Our target is a CopG family ribbon-helix-helix protein from Haloferacales.

Target sequence: MPRMDHNPTSRVSFGIDDDVLDEFDGICDDEGVSRSERLRALVKQDVARHSDDDQDGMTLPETDRLTDAYLTLLDAAEPLHDAGLRVSREAAMNRLYSNDTPKSAVMDELIRPLKKQGFVKIDPAMSTVWITVRPPE

Starting nanobody, numbered sequentially along its chain: QLQLVESGGGLVQAGGSLRLSCTASGSHFAMGWFRQGPGKEREFVAVIIIKGGLTYYVDSVKGRFTISRDNAKNTLYLQMNSLKSEDTAVYYCAAWVYRGGVERYWGKGTRVTVSS

Predicted starting complex, target first:
């Protein structure tokens, strides 16, 4: 089925220093996204920060449930000098499950929504999956 | 069951200061302040994580409000300086407790009115 609710788009062209672009492309490769995808996301993010509708960037997650989870992760996380505030996936799941959120649902109902809102990252390593928690400003 | 008792609200002129207090009756890992202005939804103001003393503020109060805690008294403070009319609200203390999962508890609120 064709997409029927597409917004109009414009083409944008600009020059950028070669060394900066090479580094940016490396970041895109590491994240598995195209140059265009990352640029569009950065532009949307900047527009959101300067919105006149007075939605100054999110200070806490959108819901009480996600806010409680984020604060719990901040409490559980330990600083790692070269990696930031981290808690293992297993430790995060042990702290976050409850009568309302069984352990099997923690990743989909709490961690991934927090990642989508920019409060955590999920960083796989060889033997451990790390949850990297964005600190308060 | 955690109990939270707030105090320190009142009437103050714009540019003035107030200090809110909140005493918790039991263990918790974080405490914070929320506020509800006339005709508005309750909104976040500030939080402190007990471990490490990490603090987080909503942008509109940063540099004017300071959250702090006396661990010996289980008491949370909010020092509010350079008050503005838009700071007028009922201020609610909150605490987060780990009890087989995270639970959030609320105080009854203390009213702050900033007159211009």
């Amino acid at each position: 089925m064709p997409r029927m609710d597409h917004n109009p788009t414009s083409r944008v062209s600009f020059g950028i220093d070669d060394d900066v672009l090479d580094e940016f492309d490396g970041i895109c490769d590491d994240e598995g996204v195209s140059r265009s995808e990352r640029l569009r996301a950065l532009v949307k993010q900047d527009v959101a920060r300067h919105s006149d509708d007075d939605q100054d960037g999110m200070t806490l997650p959108e819901t009480d449930r996600l806010t409680d989870a984020y604060l719990t992760l901040l409490d559980a996380a330990e600083p790692l000098h070269d990696a930031g505030l981290r808690v293992s996936r297993e430790a995060a799941m042990n702290r976050l499950y409850s009568n309302d959120t069984p352990k099997s649902a923690v990743m989909d109902e709490l961690i991934r929504p927090l990642k989508k809102q920019g409060f955590v990252k999920i960083d796989p390593a060889m033997s451990t999956v790390w949850i990297t928690v964005r600190p308060p400003e | 069951q955690l109990q939270l008792v707030e105090s320190g609200g009142g009437l103050v002129q714009a540019g003035g200061s107030l200090r809110l207090s909140c005493t918790a009756s039991g263990s918790h890992f974080a405490m914070g302040w929320f506020r509800q202005g006339p005709g508005k939804e309750r909104e976040f103001v500030a939080v402190i994580i007990i471990k490490g003393g990490l603090t987080y503020y909503v942008d509109s109060v940063k540099g004017r409000f300071t959250i702090s805690r006396d661990n010996a008294k289980n008491t949370l403070y909010l020092q509010m300086n350079s008050l503005k009319s838009e700071d007028t609200a009922v201020y609610y203390c909150a605490a987060w407790v780990y009890r087989g999962g995270v639970e959030r508890y609320w105080g009854k609120g203390t009213r702050v009115t900033v007159s211009s």

Every structure and binding effect here comes from computation, not measurement.

Introducing G52R into the binder increases its predicted affinity. Gly52, in the CDR2 loop, has no steady partner, whereas arginine reaches the target's Glu78 for a salt bridge and rests against Pro79. That apparently outweighs the contacts that the binder's neighbouring Lys51 gives up. This mutant becomes the incumbent, the design to beat.

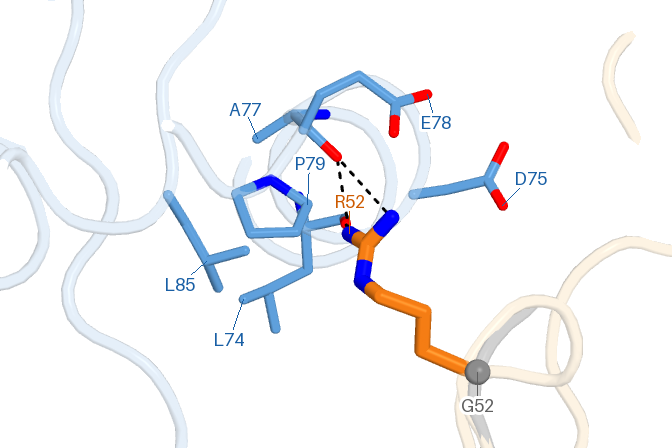
G52R near target Glu78 and Pro79, with the old side chain gray, the new one orange and target residues blue. Only one of the repeated predictions is pictured each time, with dashes for its possible hydrogen bonds; only those that persist from model to model count as bonds in the text.

With F29S and Y56R installed, we expect a far inferior binder. In CDR1, Phe29 covers the target's helical Leu71, Thr72 and Asp75; serine keeps only Asp75. Arg56 gains hydrogen bonds to the target backbone but approaches its like-charged Arg134. Lost packing and repulsion could both contribute.

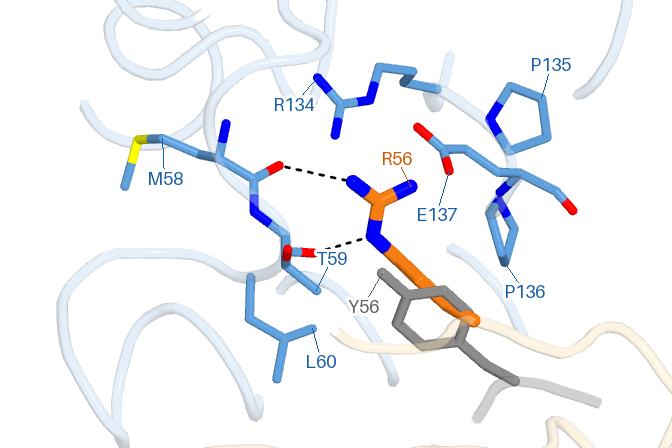
Y56R beside target Met58, Thr59, Arg134 and Pro136.

What about Y56V with Y98E? Predicted binding improves. Val56 keeps contact with target Pro136 and adds Leu60. In CDR3, Glu98 exchanges tyrosine's hydrogen bond to the target's Asn94 backbone for a salt bridge with Arg95. We cannot divide the credit, and both edits join the incumbent.

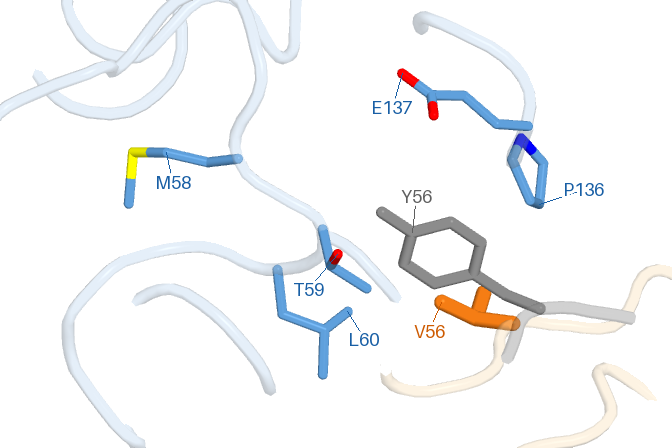
Y56V beside target Leu60 and Pro136.

For the mutant with I49T, R52L and E98Y, computed affinity is lower than the incumbent's. Ile49 spans target Leu71, Leu74 and Asp75, while the smaller threonine reaches only Leu74. Leu52 lies against target Arg38 and Ala41 instead of Glu78 and Pro79. The salt bridges from binder positions 51, 52 and 98 all disappear, plausibly adding to the cost.

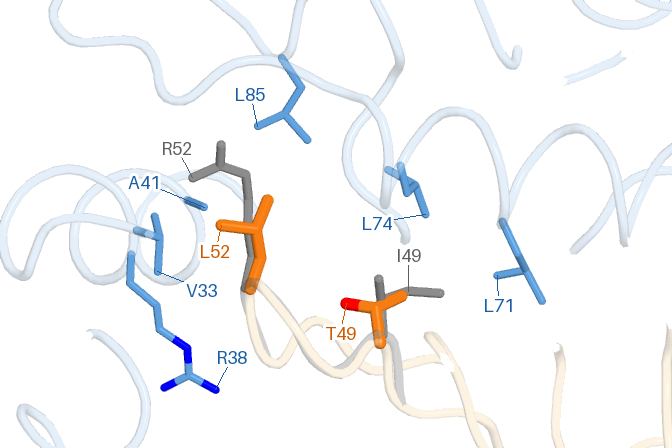
R52L and I49T with target Arg38, Ala41, Leu71 and Leu74, the old binder laid onto the new pose.

With W96Y and V102H in place, modelled binding falls. Trp96 lies against target Asp68 and Leu71 and hydrogen-bonds to the aspartate; tyrosine retains only Leu71. Binder position 102 also leaves Asp68, moving to target Ser98. Loosening CDR3's hold on Asp68 is a likely explanation.

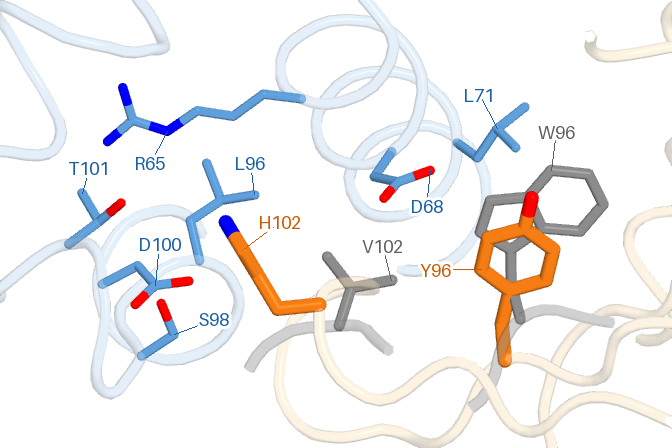
V102H and W96Y near target Asp68, Leu71 and Ser98.

So, V47Y versus the incumbent: the mutant is predicted to bind more weakly. At the base of CDR2, valine touches target Leu71, and tyrosine adds Leu60 and Leu74. These extra contacts do not explain the loss.

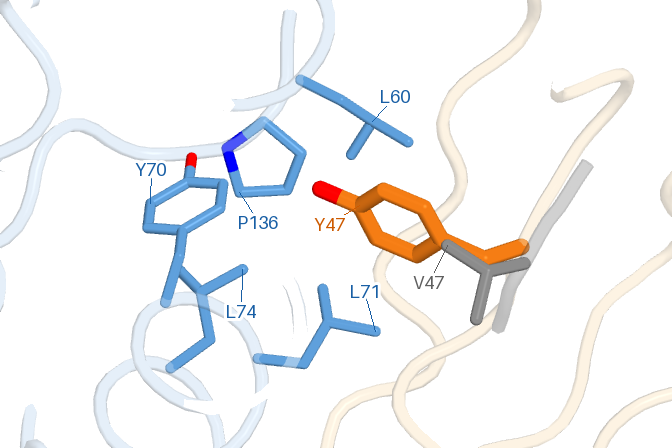
V47Y among target Leu60, Leu71 and Leu74.

Introducing F29R, L54F and E98D sharply decreases predicted affinity. Arg29 forms a salt bridge with target Asp75, but abandons Leu71 and Thr72 and sits near the positive Arg95. Phe54 extends from target Pro136 to Leu74 and Leu85, and Asp98 preserves the bridge to Arg95. Suspicion falls on losing Phe29, although that edit is not isolated.

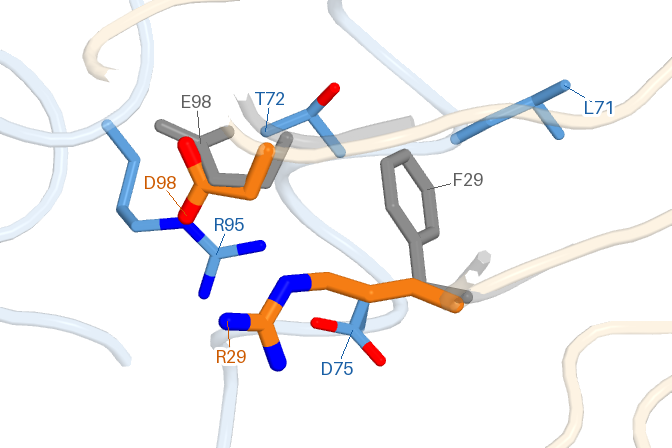
F29R and E98D near target Leu71, Thr72, Asp75 and Arg95.

With V47L, I49D and R52K installed, the model gives a much poorer binder. The pose shifts. Leu47 adds contact with target Leu60, but Asp49 puts a negative charge near target Asp68, in place of a hydrophobic side chain. Lys52 only grazes Asp68, and both salt bridges to target Glu78 vanish. Repulsion and lost anchoring may act together.

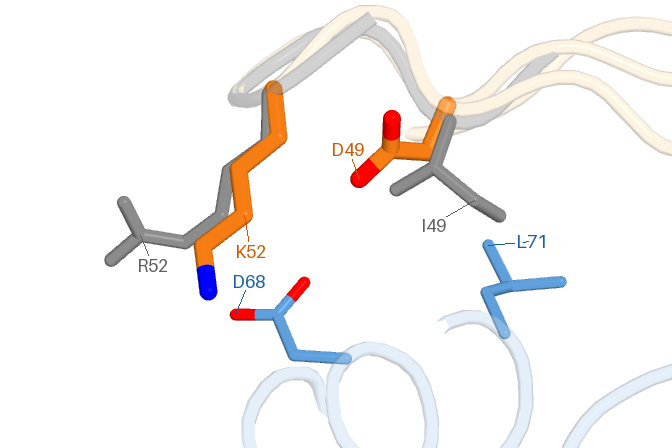
R52K and I49D with target Asp68 and Leu71, the old binder laid onto the new pose.

Now consider V56K with W96H: predicted binding worsens greatly. Lys56 hydrogen-bonds to the target's Pro136 backbone, but loses Leu60 and brings positive charge close to Arg134. His96 keeps the hydrogen bond to target Asp68 without tryptophan's packing there. Either edit could be responsible.

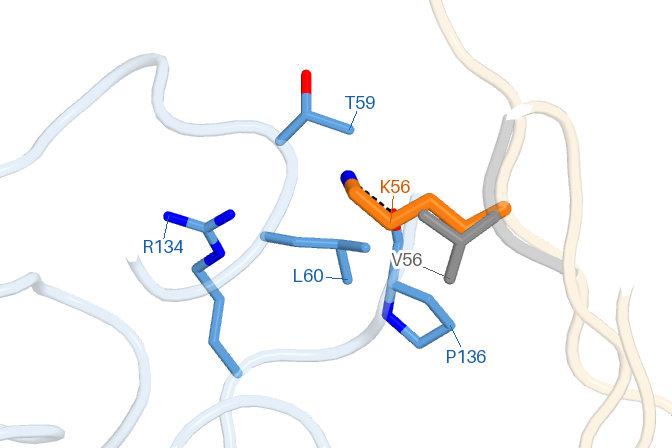
V56K beside target Thr59, Leu60, Arg134 and Pro136.

For E98D with G100D, computed affinity is similar to the incumbent's. The shorter acid at 98 still pairs with target Arg95, and Asp100, like the glycine before it, merely brushes target Tyr97 and Ser98. The contacts hardly change, and the incumbent stays.

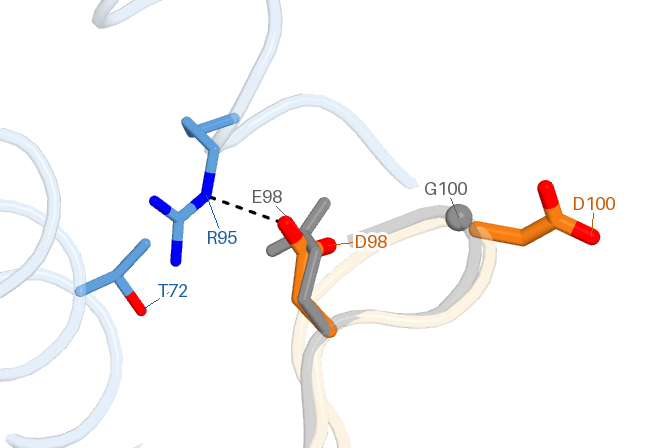
E98D and G100D with target Thr72 and Arg95.

With K51R and G101Y in place, predicted binding drops. Lys51 already bonds to the target's Asp75 backbone and Glu78; arginine adds a salt bridge to Asp75 and a hydrogen bond to the Ala77 backbone. Tyr101 settles against target Ser98, which glycine only skimmed. The binder's Val102 loses target Asp68, but the contacts offer no clear explanation.

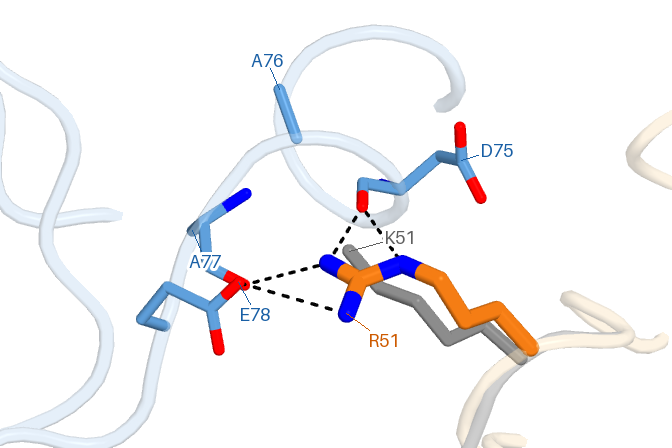
K51R beside target Asp75, Ala77 and Glu78.

Set I49T, V56Y and G101H against the incumbent, and the mutant binds more weakly in the model. Tyr56 trades target Leu60 for Met58 and Thr59, and His101 meets target Ser98. Thr49, meanwhile, keeps almost none of isoleucine's contact with the target helix. Both mutants carrying I49T thus lose packing and fare worse, which is suggestive, though other edits accompany it each time.

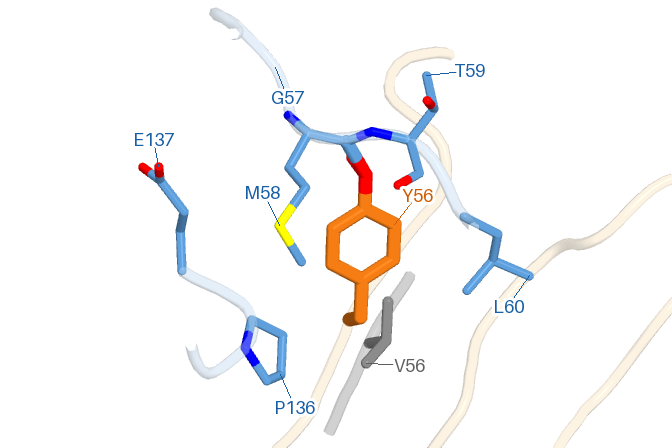
V56Y beside target Met58, Thr59, Leu60 and Pro136.

Introducing V47Y, V56Y and E98A increases predicted affinity. Tyr47 reaches beyond target Leu71 to Leu74 and Pro136. Tyr56 leaves Pro136, keeps Leu60 and hydrogen-bonds to target Thr59. Ala98 surrenders the salt bridge to target Arg95, so that bridge appears dispensable here. Remember that V47Y alone was unfavourable: perhaps the two tyrosines fit this surface jointly, but no edit can claim the gain by itself. All three enter the incumbent.

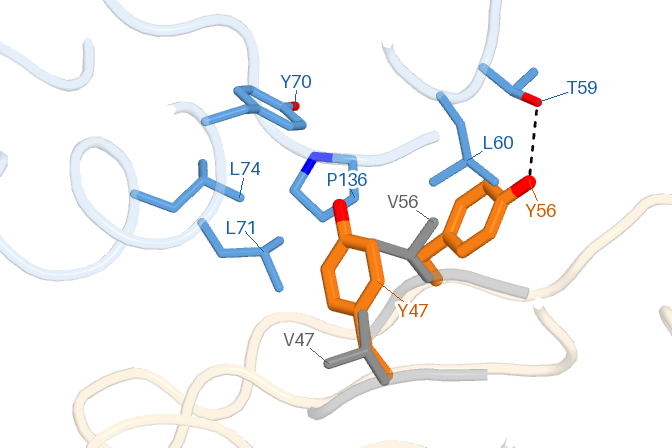
V56Y and V47Y among target Thr59, Leu60, Leu71, Leu74 and Pro136.

With W96H installed on its own, we expect a far weaker binder. Like tryptophan, histidine hydrogen-bonds to target Asp68 and touches both it and Leu71. Elsewhere, however, the binder's Tyr47 loses target Leu74 and Pro136, and its Tyr56 loses the hydrogen bond to Thr59. Tryptophan's larger ring probably buries more surface and helps seat the rest of the interface.

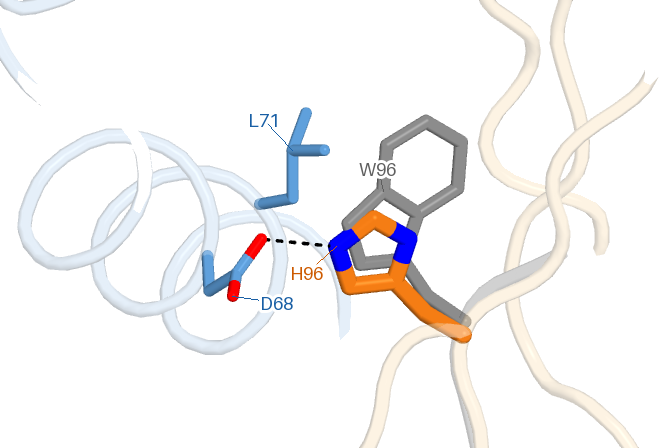
W96H beside target Asp68 and Leu71.

And Y47V with T55V? Modelled binding worsens. Val47 retains only target Leu71, while binder position 55 scarcely meets target Pro136 with either side chain. The binder's Tyr56 again loses its hydrogen bond to Thr59. This fits cooperation between the tyrosines, although T55V may contribute.

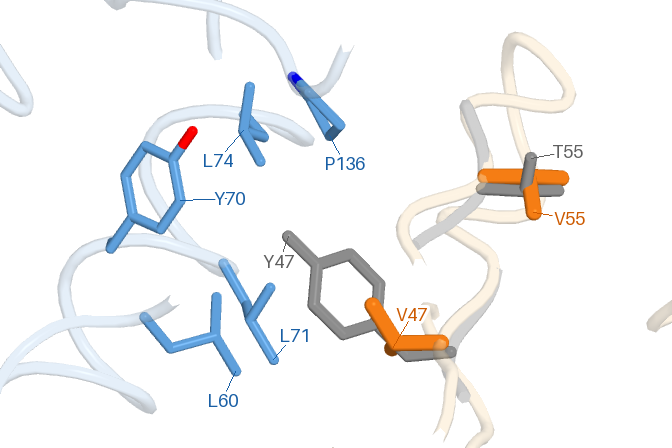
Y47V and T55V near target Leu71, Leu74 and Pro136.

The best design overall therefore differs from the start by V47Y, G52R and Y98A, with position 56 back at tyrosine. It is predicted to bind far better than the start, through a confidently modelled interface.

Its sequence: QLQLVESGGGLVQAGGSLRLSCTASGSHFAMGWFRQGPGKEREFVAYIIIKRGLTYYVDSVKGRFTISRDNAKNTLYLQMNSLKSEDTAVYYCAAWVARGGVERYWGKGTRVTVSS

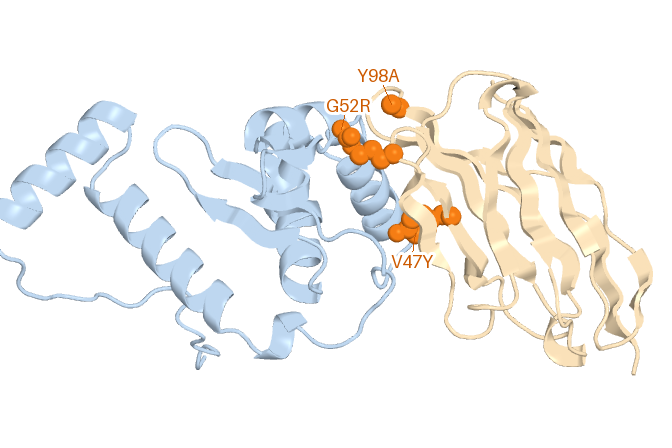
The whole final complex, with the target pale blue, the binder pale orange and side chains that differ from the start as orange spheres.

So what does this target want? The predictions favor large hydrophobic side chains along its helix from Asp68 to Asp75: the binder's Phe29, Ile49 and Trp96, with the most direct evidence for the tryptophan. They favor positive charges facing its acids, with binder Lys51 and Arg52 at target Glu78, while the unedited Arg104 pairs with target Asp64 and Asp68. They also favor binder Tyr47 and Tyr56 together, alongside Ala98, with the two rings covering target Thr59, Leu60, Leu71, Leu74 and Pro136.

The same predictions argue against shrinking or charging the helix-facing side chains, and against a positive charge at binder position 56 near target Arg134, although most of that evidence comes from combined edits. And they caution against judging an edit by added contacts alone, since the same side chain can appear in a losing or a winning mutant depending on its neighbours.